Biochemist: The target is a phage family protein: MSNEKQIEQEIQDKGLNAPRLTPDHIDSKIKAIRYLTGDVAPAFAHEDYFAKEDKGTPCLTICILTLENGFTVTGESACASPENFDKLIGQKIAYENARNKIWQLEGYLLKEKLHQAELDKQF

The starting nanobody is: QVQLVESGGGMVQPGGSLRLSCAASGFTISSEWMSWVRRAPGKGPEWVSTIIGGSGLTNYADSVKGRFTISRDNAKNTLYLQMNSLKPEDTALYYCAALMFETNQLHWGQGTQVTVSS

Here is the predicted structure of the unmutated complex.
């Protein structure tokens, strides 16, 4: 058996146990999704809205993700026009931007766990 | 290649129910954003519902919340729309749409007609 084959087998065996982030892991953290769009009157429109003219707010989509532990992250998108196709794409982009924050949070957490494990070896 | 084929439309009286199906081929629906969009006579397209890839979380237009349920069967690669308490205003050509996660390309089926009338 070649050394390369033995090394590949060991990597696969150990890789099955290595800590890693996967899309499934990230998606498992999301409990709820909510959207706010600028083309709907907010519950506080007469108290919270002061503008002569506002052409920008109708093209804004905000995605709010609530995580399993109760933490929230948000993502935004802006569109050139408020057509129905742009709404769906805007929702997806805002979702991706919010979801990317979960990747960052989980990445930091994994890095911290590995750092603690290394410190434990020294002590 | 991506293909989406809708079925299950028909005529129903107000208050009735229908279940729409969308058979997908050429991709895995559980990985993509799957939506129902409808077009009523003389009107533009109206988004109805989405089930997102991965997590499977769902969202609905206000006009259908509580009456419609989007779902998928990943083993059959099929998207569903259960429509209850149907109203004449729900009369439309219903399309299945796939928004591809990696490319943001939008694919459509041919639509299935739903008619709600006495």

Where do they meet?

Structural biologist: Every structure and outcome here is computed, with no assay behind it. Numbering runs sequentially along each chain. The site centers on helical target residues F85, L88, I89, K92 and Y95, beside loop residue I30 and strand residue I33.

Biochemist: With that nanobody as the baseline, what do W33→S, S55→T and N59→G do?

Structural biologist: The design ranks worse, with no reliable pose. CDR1's W33 packs against target Q91, K92 and Y95, while the other two only graze the surface, so losing the large ring is the likeliest cause.

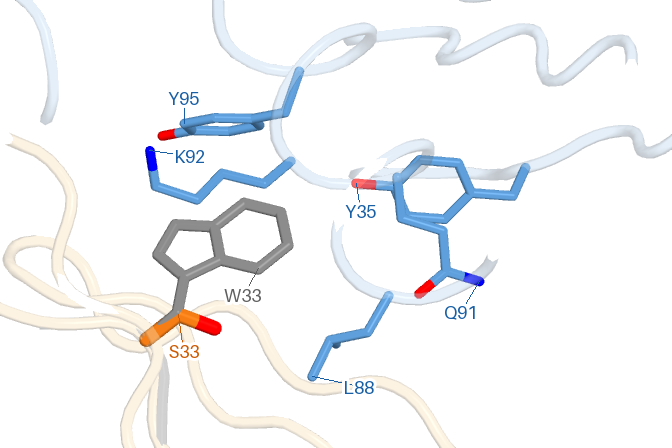
W33→S on the baseline pose near target Q91, K92 and Y95, with the old side chain gray, the new orange and the target blue. Here and below, any dashes link polar atoms that lie close in one sampled model; the text follows the consensus of the predictions, so the two can differ.

Biochemist: And L57→F with F101→R?

Structural biologist: That ranks better and becomes the baseline. In CDR2, F57 covers target I30 through I33, as leucine does. In CDR3, R101 keeps the backbone hydrogen bond to target K92 and adds a salt bridge to target E96, although it approaches the target's positive R99. Either mutation could be responsible.

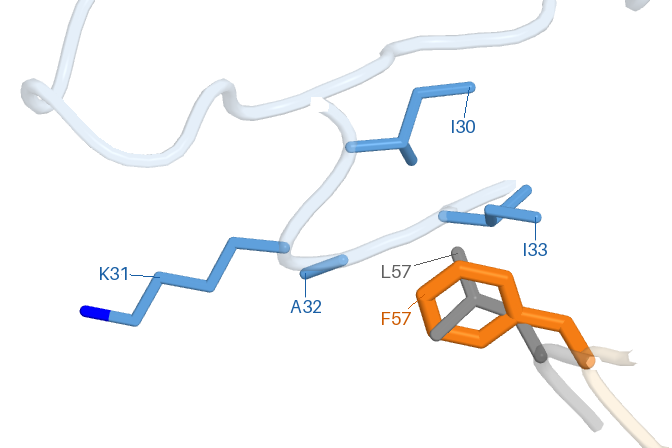
L57→F beside target I30, K31, A32 and I33.

Biochemist: What about L99→V with R101→F?

Structural biologist: The calculation favors them, and both carry forward. CDR3's smaller V99 still touches target L88, I89 and K92, while F101 trades the salt bridge for packing. The pose shifts: binder S35 and V37 reach target L88, binder W47 reaches target Q91, and binder P45 loses its backbone hydrogen bond to target N84. Valine may allow closer seating.

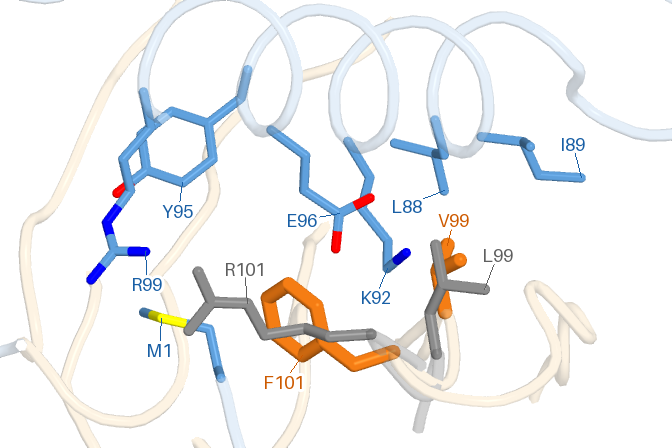
L99→V and R101→F with target L88, I89, K92 and E96.

Biochemist: F101→E and N104→T?

Structural biologist: They rank about level, so the baseline stays. E101 loses packing and sits near the target's negative E96, and T104 loses contact with target I93. Both still hydrogen-bond to target K92, which may matter more.

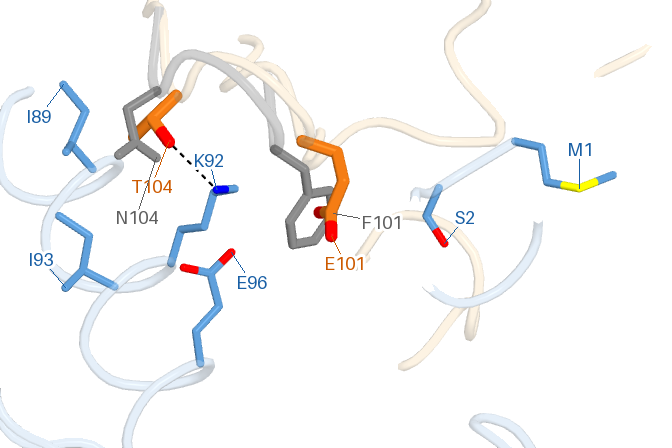
F101→E and N104→T near target K92, I93 and E96.

Biochemist: How do F57→K, M100→F and F101→Q fare?

Structural biologist: They make a far poorer predicted binder that cannot be placed confidently. Two packing rings give way to polar side chains, and a ring appears where M100 only brushes target K92. Their effects cannot be separated.

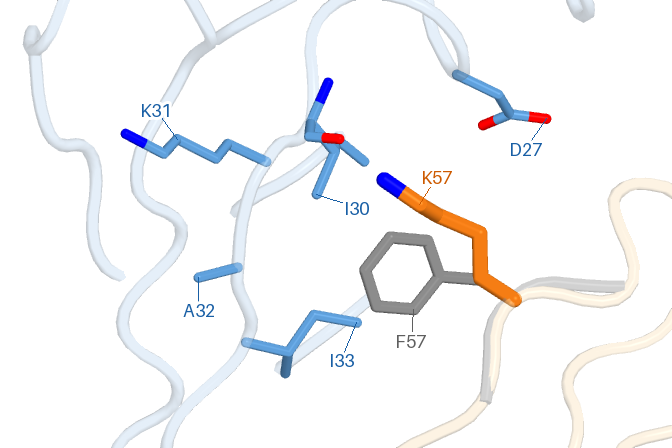
F57→K on the baseline pose near target I30 and I33.

Biochemist: V99→L with L106→I?

Structural biologist: The pair ranks far worse. L99 keeps valine's partners, but CDR3's I106 loses target F85. The pose shifts, taking binder V37 off target L88 and binder W47 off target Q91. That reverses earlier gains, consistent with valine fitting better.

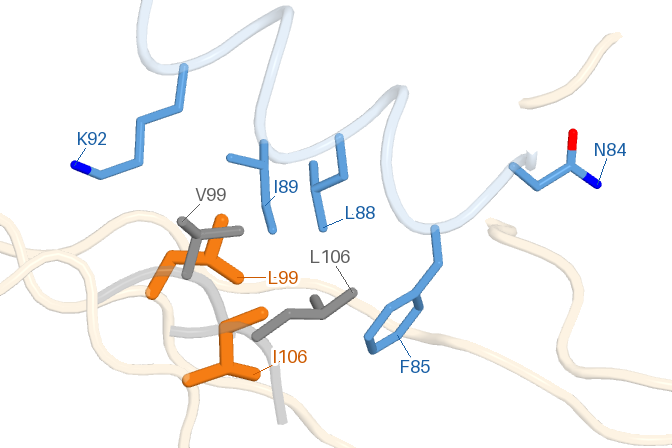
V99→L and L106→I beside target F85, L88 and I89.

Biochemist: What happens with F57→L and N104→M?

Structural biologist: They are predicted to diminish binding sharply, and no dependable pose emerges. Leucine at 57 already packs in the starting design, so suspicion falls on methionine, which cannot replace asparagine's hydrogen bond to target K92.

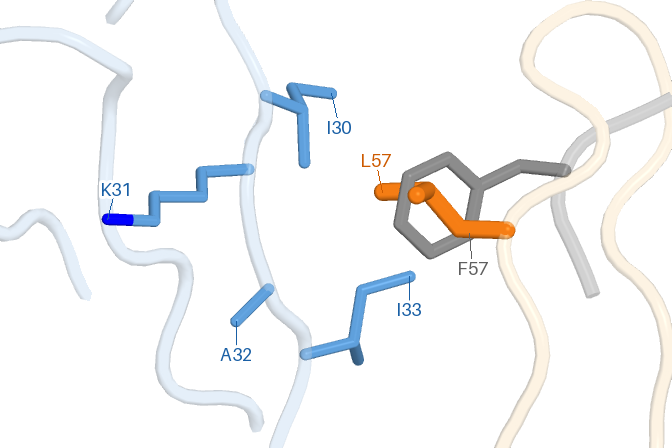
F57→L near target I30 and I33.

Biochemist: And I52→N, G54→N and S55→T, all in CDR2?

Structural biologist: The calculation strongly disfavors them, leaving placement uncertain. In the baseline, I52 rests on target Y95, S55 on target D27, and G54 has no steady partner. A polar asparagine at 52 may suit the tyrosine ring poorly.

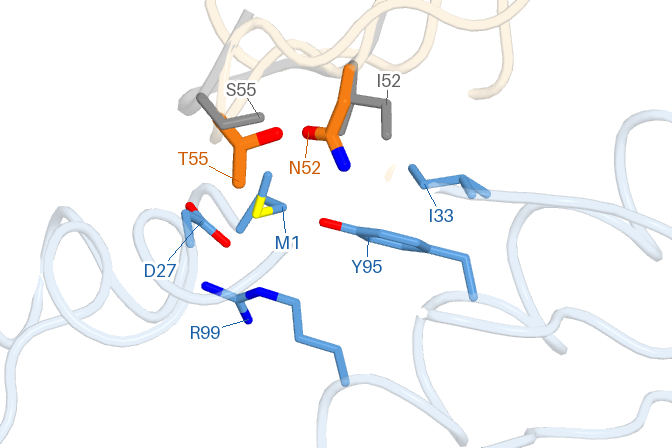
I52→N and S55→T on the baseline pose near target D27 and Y95.

Biochemist: W33→T, G53→A and S55→I?

Structural biologist: This design ranks far worse, without a convincing pose. Threonine probably cannot span target Q91, K92 and Y95 as tryptophan does. G53 makes no lasting contact, but added bulk there or at 55 could also disturb the loop.

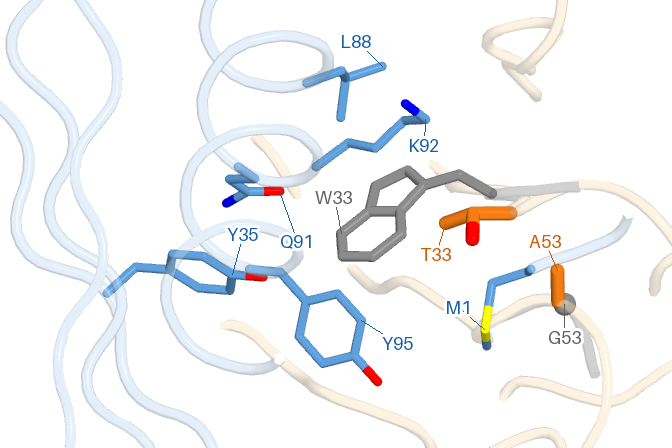
W33→T and G53→A on the baseline pose near target Q91, K92 and Y95.

Biochemist: How about I52→Y with N104→I?

Structural biologist: It is a much poorer predicted binder, with no trustworthy placement. Isoleucine's side chain cannot hydrogen-bond to target K92, and tyrosine may crowd target Y95.

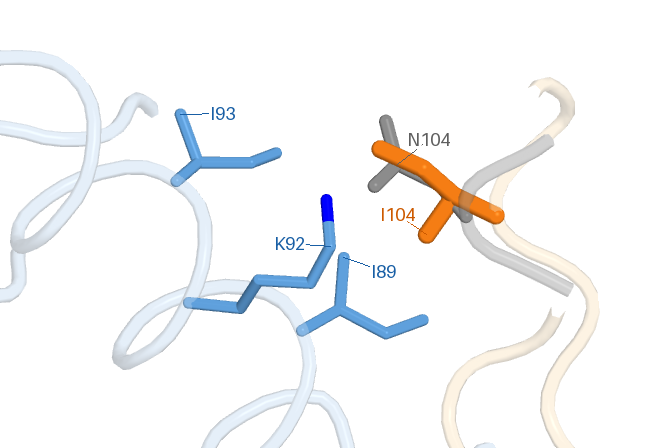
N104→I on the baseline pose beside target I89, K92 and I93.

Biochemist: G53→A, S55→F and F101→P?

Structural biologist: These are heavily disfavored by the calculation, and the pose is unresolved. Proline constrains the backbone that bonds to target K92, while phenylalanine may be too bulky beside target D27.

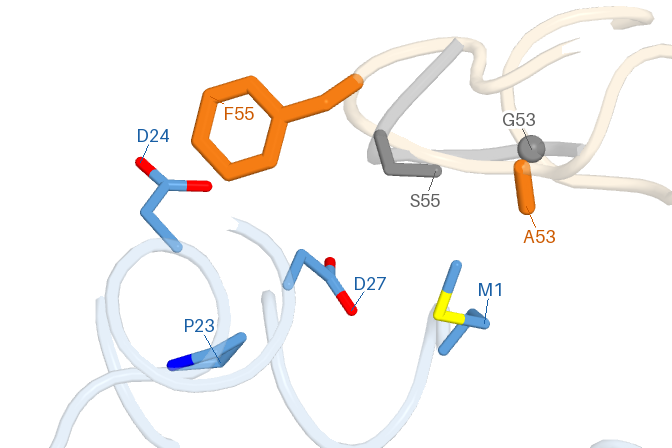
S55→F and G53→A on the baseline pose near target P23, D24 and D27.

Biochemist: What do G54→I and L106→S do?

Structural biologist: The ranking is essentially unchanged, and the baseline stands. I54 finds no steady partner, and S106 keeps target I89 but loses target F85. That loss alone therefore seems unlikely to explain the earlier drop with V99→L and L106→I.

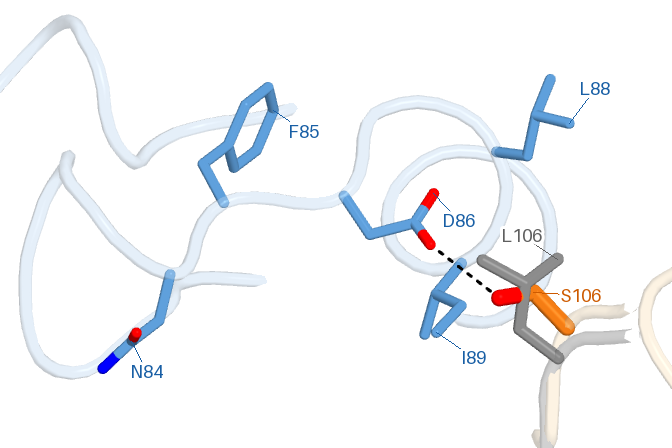
L106→S near target F85 and I89.

Biochemist: I52→L and F101→N?

Structural biologist: Together they are predicted to diminish binding. L52 keeps target Y95 and adds target I33, while N101 retains the backbone bond but loses its packing. The contacts give no clear explanation.

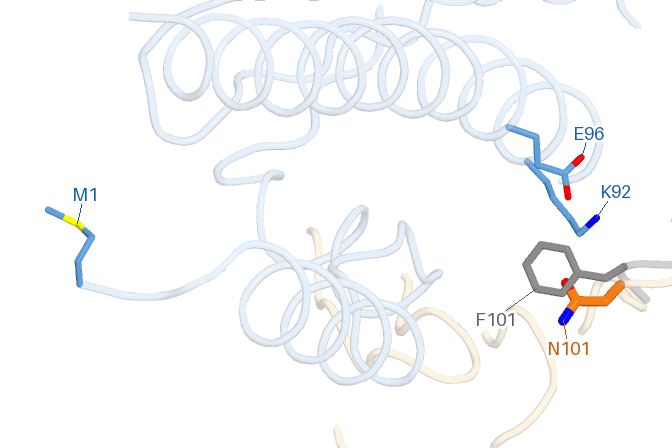
F101→N beside target K92 and E96.

Biochemist: And S31→E, F57→L and F101→G?

Structural biologist: That is a better predicted binder and the new baseline. CDR1's E31 makes no steady contact, and L57 keeps target I30 but loses target I33. G101 preserves the backbone bond to target K92, and binder V99 gains one to the same lysine. Glycine's flexibility may permit this, though no design isolates it.

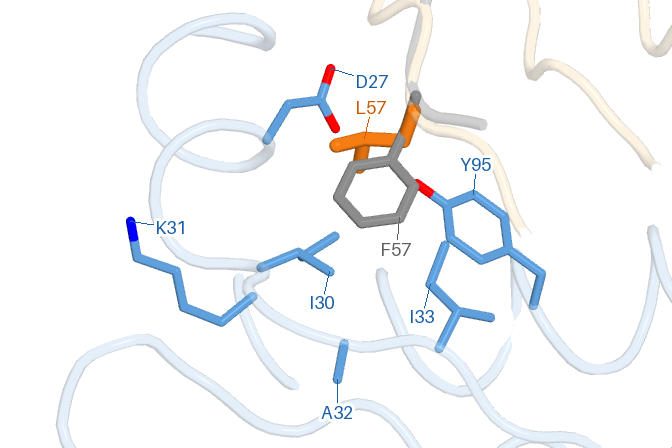
F57→L with target I30, I33 and Y95.

Biochemist: What about N59→Y with L106→D?

Structural biologist: The design ranks worse. CDR2's Y59 adds packing and hydrogen bonds to target Y35 and Q91, but D106 exchanges packing on target F85 for a position near the target's negative D86. Binder W33 also loses target Q91, and binder W108 loses target F85. Repulsion and lost packing plausibly outweigh the new bonds.

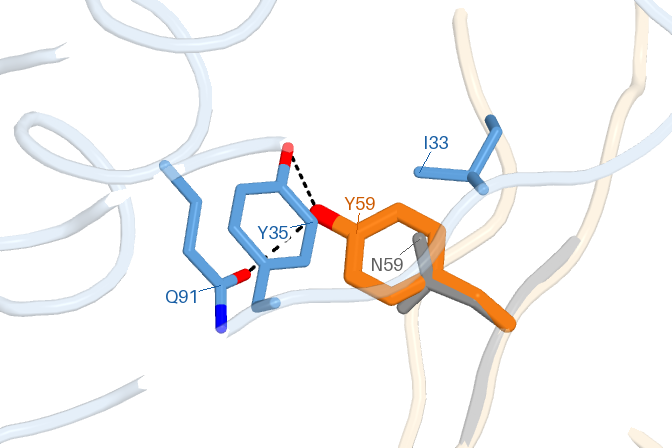
N59→Y near target I33, Y35 and Q91, with the old binder laid onto the new pose.

Biochemist: Which design is best overall?

Structural biologist: The one differing from the start by S31→E, L99→V and F101→G. It ranks far better than the start, with a moderately confident predicted interface: QVQLVESGGGMVQPGGSLRLSCAASGFTISEEWMSWVRRAPGKGPEWVSTIIGGSGLTNYADSVKGRFTISRDNAKNTLYLQMNSLKPEDTALYYCAAVMGETNQLHWGQGTQVTVSS

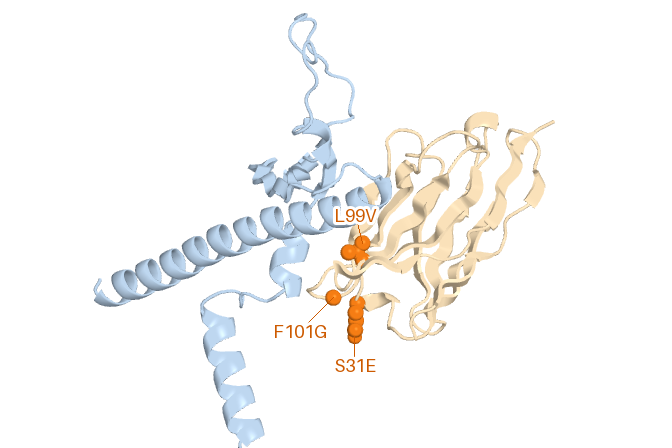
The final complex, with the target pale blue, the binder pale orange and side chains differing from the start as orange spheres.

Biochemist: So what does this target want from a binder?

Structural biologist: The predictions favor hydrophobic cover for its helical face: tryptophan at binder position 33, isoleucine at 52 and compact valine at 99, supported by framework V37, P45, W47 and W108. They also favor hydrogen bonds to target K92, from the binder backbone at 99 and 101 and a small polar residue at 104. Binder position 57 accepts leucine or phenylalanine, and 101 needs no side chain.

Because mutations come in groups, the cautions are inferences: avoid shrinking binder W33, putting a hydrophobic residue at 104 or proline at 101, enlarging 55, or placing a negative charge at 106 beside target D86.